Mutating a nanobody against desulfoferrodoxin

The target was desulfoferrodoxin from Nitrospinota, possibly a single domain of it: MARGLLATAGLLVLNPLKNAFAENYAASKAEPDLLARINRAKDPGTLRGLEVGHAPQIKSPDAVKAGEPFEVEVAVGQKLHEMIPTHYIDWIDLYAGEIFLTKMVLTPNLTQPVFKTMLVLRESAALRAVEHCNIHGLWEGTKRIEVV

The starting binder was a 125-residue nanobody: QVQLVETGGGLVQAGGSLRLSCAASGRPLSRYKIAWFRQAPGTEREFVALIFPSGVPYYADSVKGRFVISRDNDKNMAYLQMNSLKSEDTAIYYCGASNSPTFTSDNLEGKMNYWGQGTQVTVSS

Predicted complex (target, then binder):
């Protein structure tokens, strides 16, 4: 599966697909239940187990003015995930509701799973960050931003 | 339709605290943005604080750090806790509710669909 295609295993959707030796080796060691779904923290206020390193963390203001740029940081996870060839985050997608905003593609050994970007919103929305770990599957974190 | 009634106004000395309540009837407040405005004699009504259905607050610069807006959807109430009161805070305080999907900071007052009758707050020196 090409690296870009599964970027949208959430919603919108969004569509769309991978090297191959590292992904195949890592997948053979992955937990099958985690690969079957998009995973989320059970309680975002109290992260446990795999959630600590995998649940995307979104840092932003809680309220912003319509049309005024603001900074968002997305990190995977609360403790930054390792980035070695056998265990790494290969991308992070960011959405506002159903609207795809941006994708960061990561390189093991050379990048860290964190980025900052500037956004503009004109309506309140839930930001959704989705990341893919080669062993532990897809994880989503969300944060609602109110627009005034 | 929603009816709003403010209570908790009164006379208080500067530096003191006061808590206003906004009771709603008719429909649940849970879907509404709730805001407080105030009007002193001879002035236009001004925005004080707003709370979204999500619980996220937004404040006018003049009250940040001193006032706290909150809501209790189970009791169909919203509140304004006013601390460190100053003589400049003397005004009639109004609560308003909005279900407008096109809400912008440019015209918060004009987006309110329902208003209460107001409660007087007087801060003495």

The site lay where the target's closing strand, Glu146 to Val148, runs beside the stretch from Asp62 to Ala66. From the binder's CDR2, Phe52 packed against Glu146 and Val148, Ser54 hydrogen-bonded to Glu146, Val56 rested on Asp62 and Glu146, and Tyr58 met Val148. In CDR3, Ser105 touched Val148 and shared a backbone hydrogen bond with it. Numbering is sequential along each chain, not by an antibody scheme.

All structures and binding effects here were computed, not measured. Each mutant was made from, and compared with, the best design so far, called the template.

The mutant p.Ser54Thr/p.Val56Leu/p.Ser105Trp came out behind in the prediction. It enlarged both small binder residues beside the target's Glu146, as well as the serine on Val148, and no reliable pose emerged. Crowding was plausible, but could not be pinned on any one mutation.

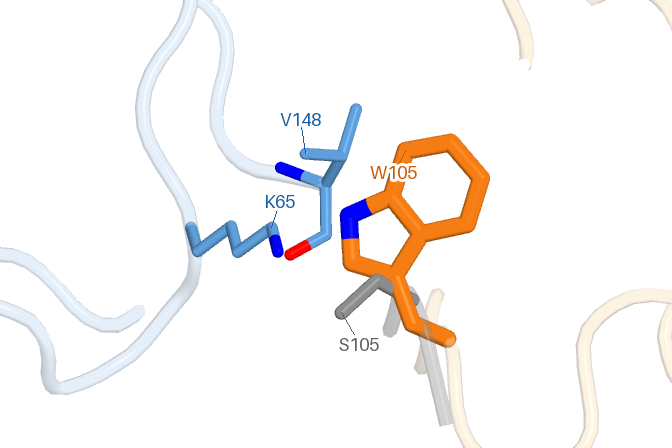
The p.Ser105Trp mutation on the template's pose near target Lys65 and Val148, with the old side chain gray, the new one orange and target residues blue. These views use one predicted model apiece and draw its polar contacts as dashes; only those that persist from model to model count as bonds in the text.

On its own, p.Ser105Trp also underperformed in silico. The serine had sat close enough to the target's Val148 to bond backbone to backbone, and with tryptophan the complex could not be placed confidently. In these surroundings, the large indole ring may have been incompatible with that close approach.

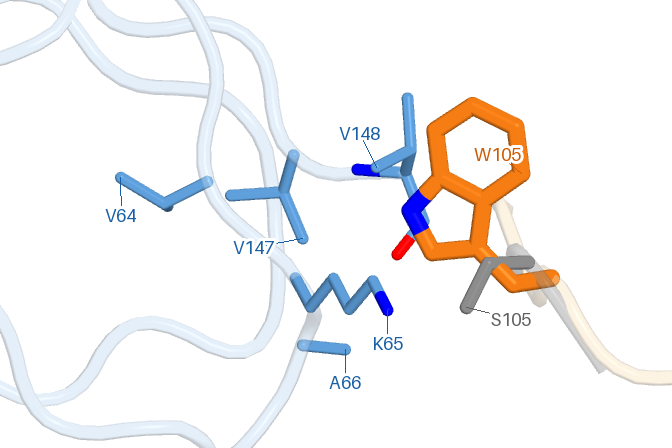
The p.Ser105Trp mutation on the template's pose, with target Val64, Lys65, Ala66, Val147 and Val148.

With p.Phe52Tyr, predicted binding was weaker. The phenylalanine had lain against the target's Glu146 and Val148, whereas the tyrosine version had no dependable pose. The only addition was a hydroxyl, which perhaps lacked room or a hydrogen-bonding partner.

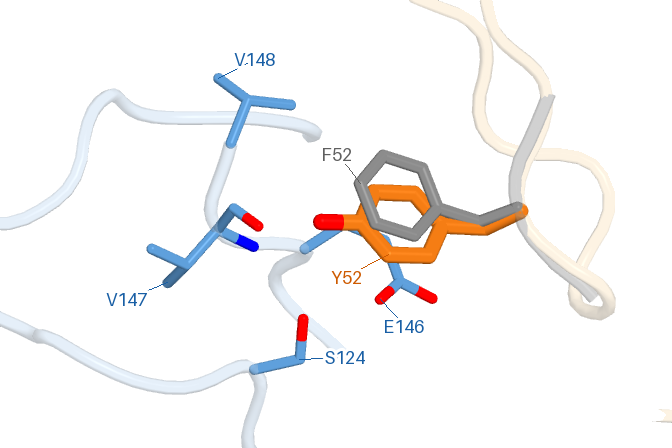
The p.Phe52Tyr mutation on the template's pose, with target Ser124 and Glu146 to Val148.

The mutation p.Tyr58Trp brought a predicted gain and entered the template. Tyrosine had reached only the target's Val148; tryptophan kept that contact and extended to Ala63 and Lys65. An indole offers a broad face to methyl groups and to the hydrocarbon stem of a lysine, and it probably helped by spanning both segments of the site.

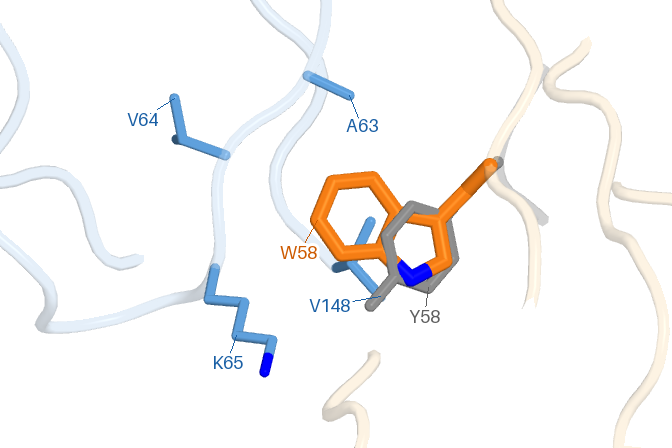
The p.Tyr58Trp mutation beside target Ala63, Val64, Lys65 and Val148.

For p.Trp58Val/p.Thr104Met/p.Ser105Trp, the predicted loss was large, and the binding mode became uncertain. Valine is much too short to cover the target's Ala63, Lys65 and Val148 as Trp58 had. However, binder Thr104, which grazed Val148, and Ser105, which packed on it, grew at the same time, so the causes could not be separated.

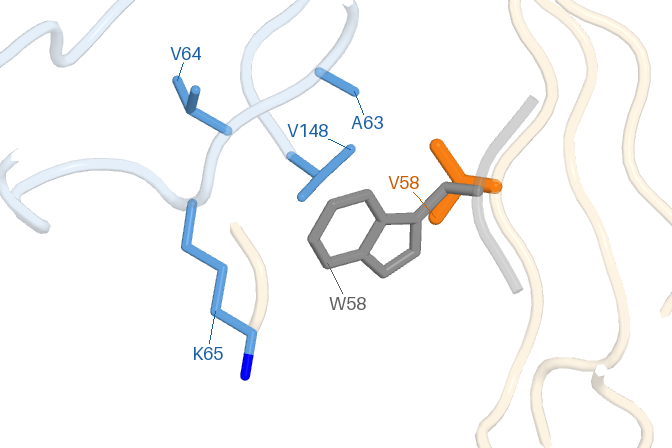
The p.Trp58Val mutation beside target Ala63, Val64, Lys65 and Val148.

Made on the Trp58 template, p.Phe52Tyr came out far behind in the prediction. Again no trustworthy arrangement replaced the phenylalanine's packing on the target's Glu146 and Val148. The wider contact at binder position 58 evidently did not make the hydroxyl acceptable.

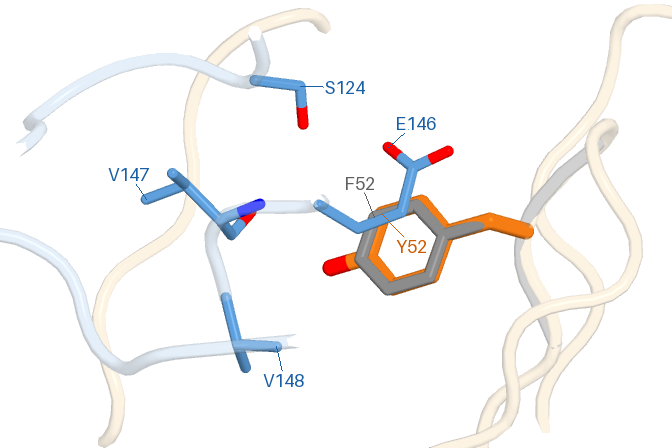
The p.Phe52Tyr mutation on the Trp58 template's pose, near target Ser124, Glu146 and Val148.

In CDR3, p.Leu108Phe outperformed the template in silico and was carried forward. Leucine had only brushed the target's Val148, while phenylalanine packed against it, and binder Thr104 now settled onto the same valine. The longer, flat side chain seemed to complete a nonpolar pocket around the target's chain end.

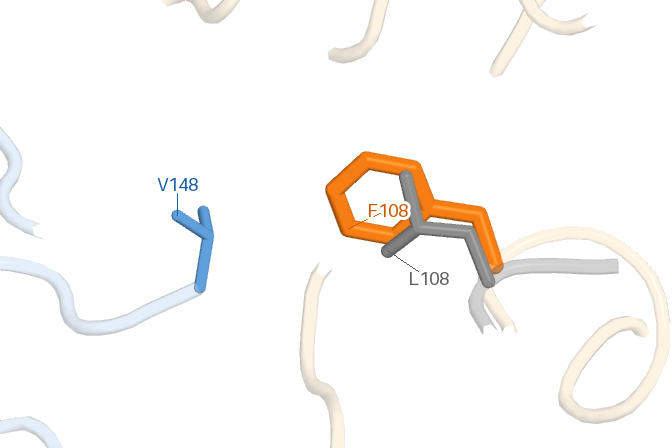
The p.Leu108Phe mutation beside target Val148.

Predicted binding was stronger with p.Phe103Leu/p.Ser105Trp/p.Asp106Glu, and all three mutations joined the template. Where Ser105 had packed only on the target's Val148, Trp105 also lay against Lys65 and Ala66 and hydrogen-bonded to the Ala66 backbone. Binder Thr104 reached Ala66 too. Position 103 still just skimmed Val147 and Val148, and position 106 had no stable target contact with either acid.

The new contacts pointed to the tryptophan, whose ring can both pack and donate a hydrogen bond, but no mutant isolated it here. Since it had been a predicted loss in the starting design, it probably depended on Trp58, Phe108 or its newly changed neighbors.

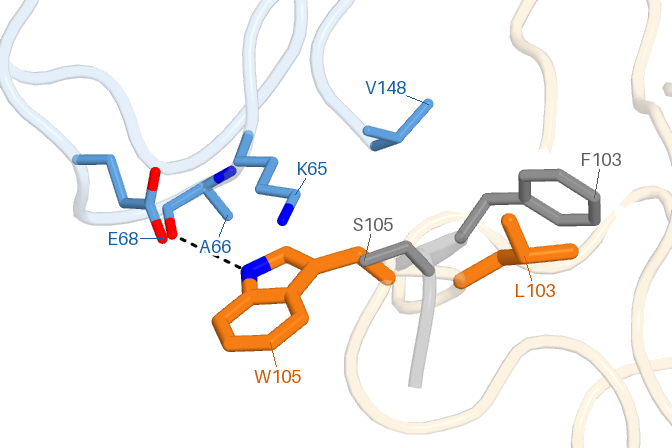
The p.Ser105Trp and p.Phe103Leu mutations beside target Lys65, Ala66, Glu68 and Val148.

The combination p.Val56Phe/p.Trp58Tyr/p.Trp105Ile underperformed badly in silico, without a credible pose. It removed both Trp58, by now covering the target's Ala63, Val64, Lys65 and Val148, and Trp105, whose ring NH has no counterpart in isoleucine. It also put a bulky ring where valine had met Asp62 and Glu146. Any of these could have contributed.

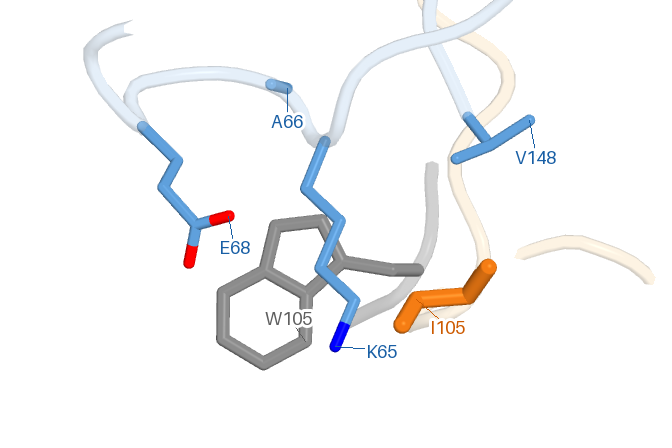
The p.Trp105Ile mutation beside target Lys65, Ala66, Glu68 and Val148.

The mutant p.Ser54Thr/p.Leu103Pro/p.Thr104Val gave a predicted loss. Its pose could still be read: Thr54 preserved the hydrogen bond to the target's Glu146, and Pro103 packed on Ala66, while Val104 kept Val148 but let go of Ala66. Elsewhere, binder Trp105 lost both its bond to the Ala66 backbone and its packing on Val148, and Trp58 lost Val64. Proline restricts the backbone and valine lacks threonine's hydroxyl, so either might have reshaped CDR3 and unseated the tryptophans.

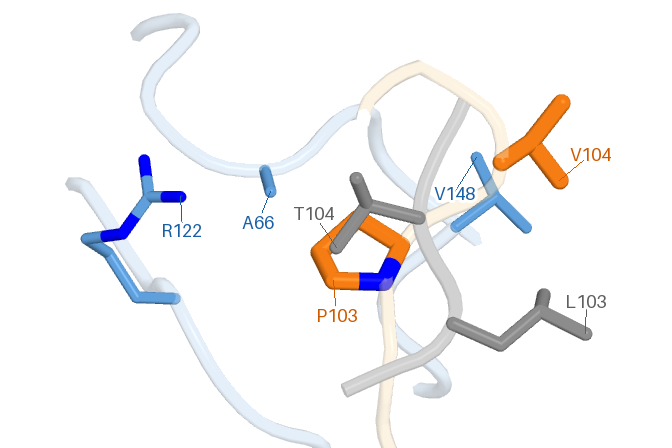
The p.Thr104Val and p.Leu103Pro mutations beside target Ala66, Arg122 and Val148.

With p.Ser54Ile/p.Leu103Pro/p.Thr104Ile, predicted binding was much weaker, and the nanobody's position was unresolved. Isoleucine cannot make the serine's hydrogen bond to the target's Glu146. That was one likely cost, mixed with a proline in CDR3 and extra bulk where Thr104 had fitted against Ala66 and Val148.

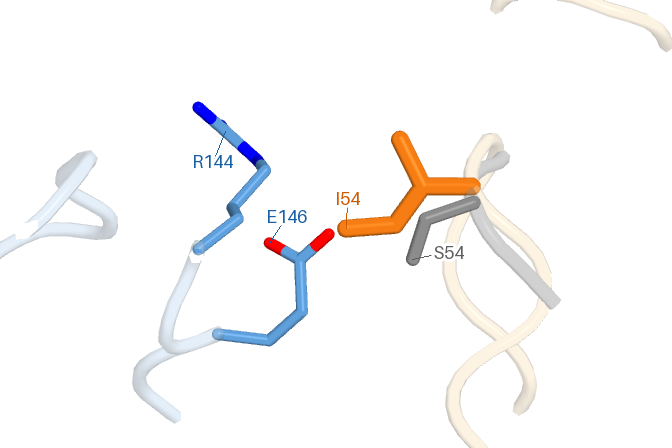
The p.Ser54Ile mutation on the template's pose, with target Arg144 and Glu146.

The single mutation p.Phe108Val came out well behind in the prediction. Phenylalanine had packed on the target's Val148, and no convincing complex was found without it. Valine is shorter even than the original leucine, which had hardly reached, suggesting that this position needed length as well as hydrophobicity.

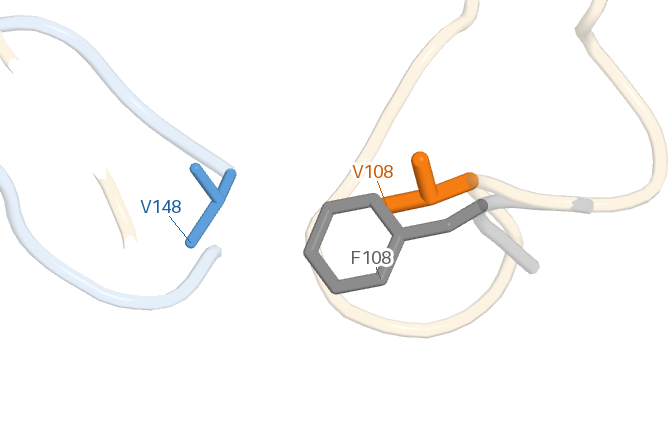
The p.Phe108Val mutation on the template's pose, with target Val148.

A large predicted loss followed p.Phe52Leu/p.Ser54Thr/p.Glu106Gly, whose pose was unreliable. Binder Glu106 had no lasting target contact, though glycine could have loosened its loop, and threonine at 54 had already proved able to bond to the target's Glu146 in a model. That left the missing ring on Glu146 and Val148 as the likeliest cause, though an unproven one.

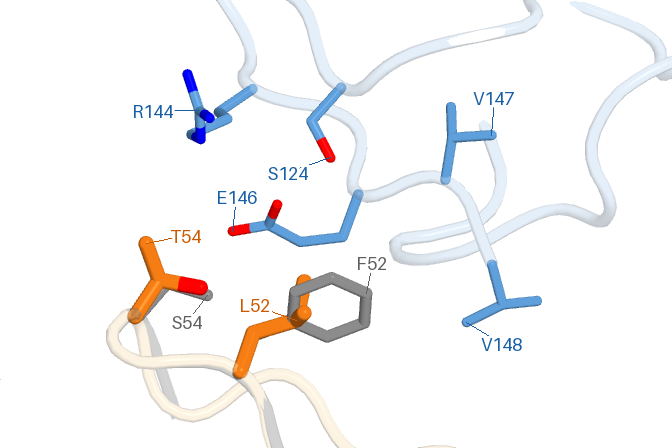
The p.Phe52Leu and p.Ser54Thr mutations on the template's pose, near target Arg144, Glu146 and Val148.

The mutant p.Phe52Tyr/p.Ser54Tyr/p.Val56Ile strongly underperformed in silico and did not settle into a clear pose. All three binder residues around the target's Glu146 grew, and a tyrosine at 54 would hold its hydroxyl far from where serine's had bonded. Tyr52 had been unfavorable alone, so little could be concluded about the other two.

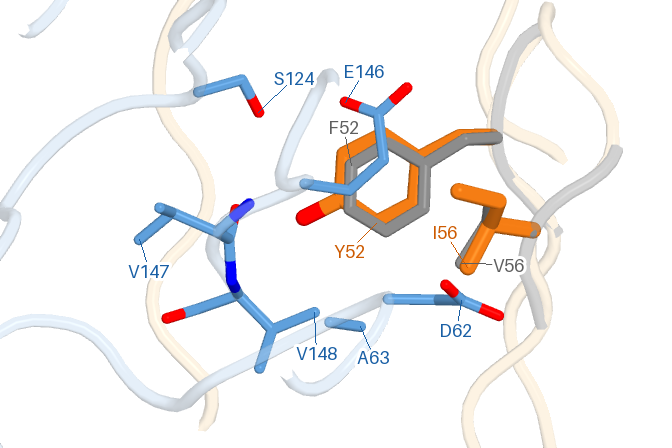
The p.Phe52Tyr and p.Val56Ile mutations on the template's pose, near target Asp62, Glu146 and Val148.

Predicted binding was far weaker for p.Phe52Asn/p.Val56Phe/p.Thr104Ala, with no secure placement on the target. Asparagine put a small polar group where a ring had covered Glu146 and Val148, phenylalanine added bulk by Asp62, and alanine trimmed the side chain touching Ala66 and Val148. The packing was probably disturbed in several places at once.

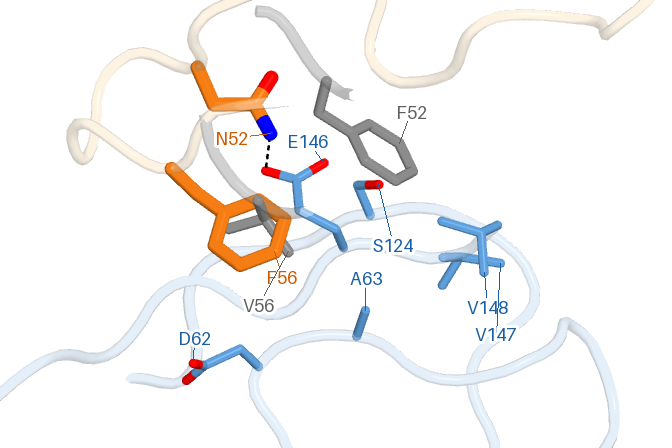
The p.Val56Phe and p.Phe52Asn mutations, near target Asp62, Ala63, Glu146 and Val148.

By itself, p.Ser54Asn produced a large predicted loss. The serine's hydrogen bond to the target's Glu146 gave way to an ill-defined complex. Asparagine can also donate hydrogen bonds, but from farther out and at different angles, so the position seemed to need a short hydroxyl side chain rather than polarity in general.

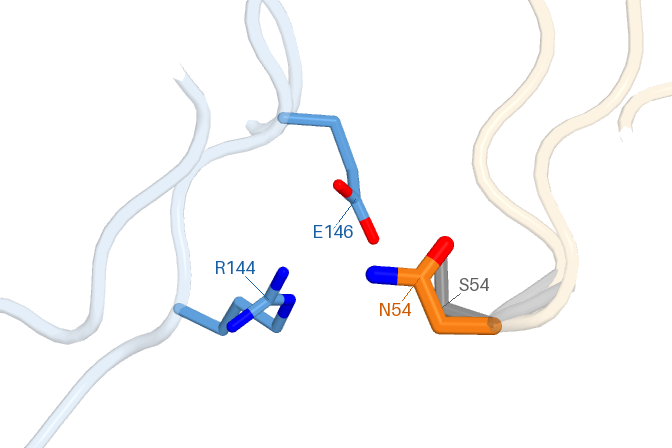
The p.Ser54Asn mutation on the template's pose, with target Arg144 and Glu146.

Taken alone, p.Phe52Leu came out far behind in the prediction and lacked a well-supported pose. Losing this ring was therefore enough to undo the modelled interface. Leucine is nonpolar too, but presumably could not match phenylalanine's flat coverage of the target's Glu146 and Val148.

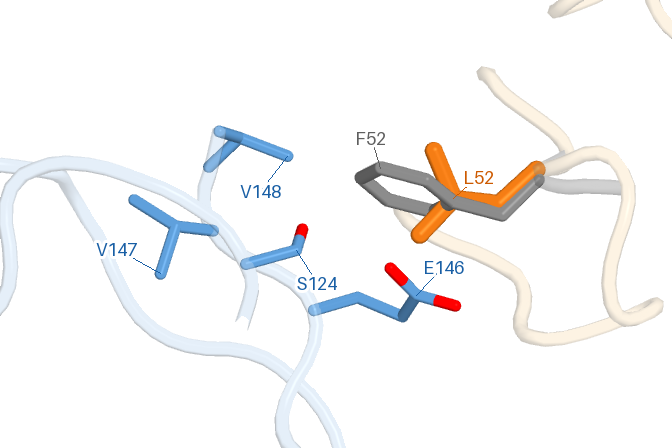
The p.Phe52Leu mutation on the template's pose, with target Ser124, Glu146, Val147 and Val148.

With p.Phe52Ile, predicted binding was likewise much weaker, and the docking remained in doubt. Isoleucine branches near the backbone and falls short of the ring that had packed on the target's Glu146 and Val148. Together with leucine and tyrosine, it suggested a space closely fitted to phenylalanine.

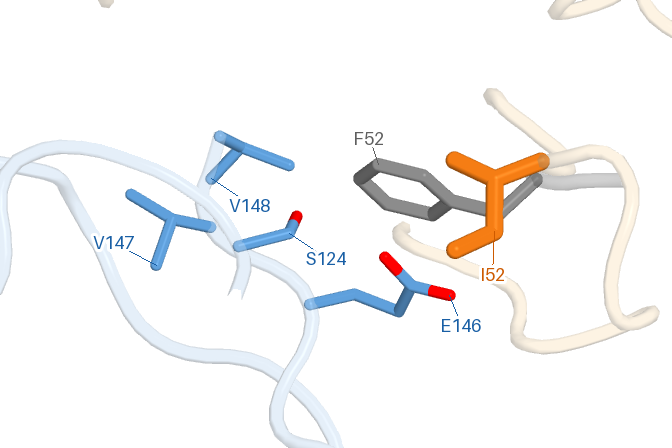
The p.Phe52Ile mutation on the template's pose, near target Ser124 and Glu146 to Val148.

The best design overall carried p.Tyr58Trp/p.Phe103Leu/p.Ser105Trp/p.Asp106Glu/p.Leu108Phe. It came out far ahead of the start in the prediction, although its modelled interface was only moderately confident.

Its sequence was: QVQLVETGGGLVQAGGSLRLSCAASGRPLSRYKIAWFRQAPGTEREFVALIFPSGVPWYADSVKGRFVISRDNDKNMAYLQMNSLKSEDTAIYYCGASNSPTLTWENFEGKMNYWGQGTQVTVSS

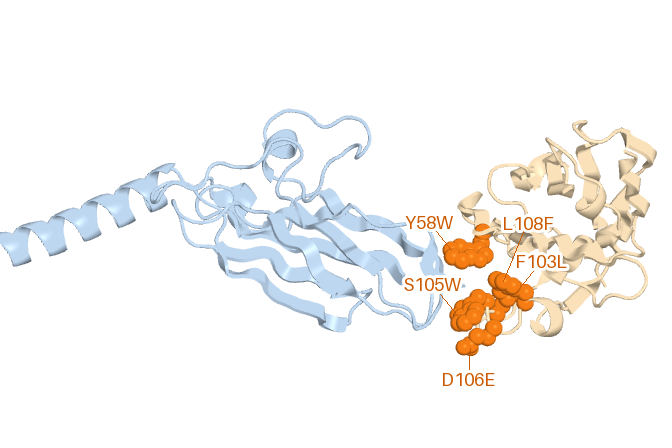
The whole final complex, with the target pale blue, the binder pale orange and the side chains that differ from the start as orange spheres.

On this target, the predictions favored enclosing Val148 with large aromatic side chains. The binder did so with phenylalanine at 52, which also covered Glu146, tryptophan at 58 reaching across to Ala63, Val64 and Lys65, and phenylalanine at 108. Tryptophan at 105 added packing on Lys65 and Ala66 and a hydrogen bond to the Ala66 backbone, but was favored only alongside the other retained mutations. Smaller residues completed the modelled interface: serine at 54 bonding to Glu146, valine at 56 by Asp62, and threonine at 104 against Ala66 and Val148.

The predictions argued most clearly against tyrosine, leucine or isoleucine at 52, asparagine at 54 and valine at 108. Larger residues at 56, smaller ones in place of the tryptophans, proline at 103 and replacements for Thr104 also accompanied predicted losses, but only in combinations, so those warnings were less certain.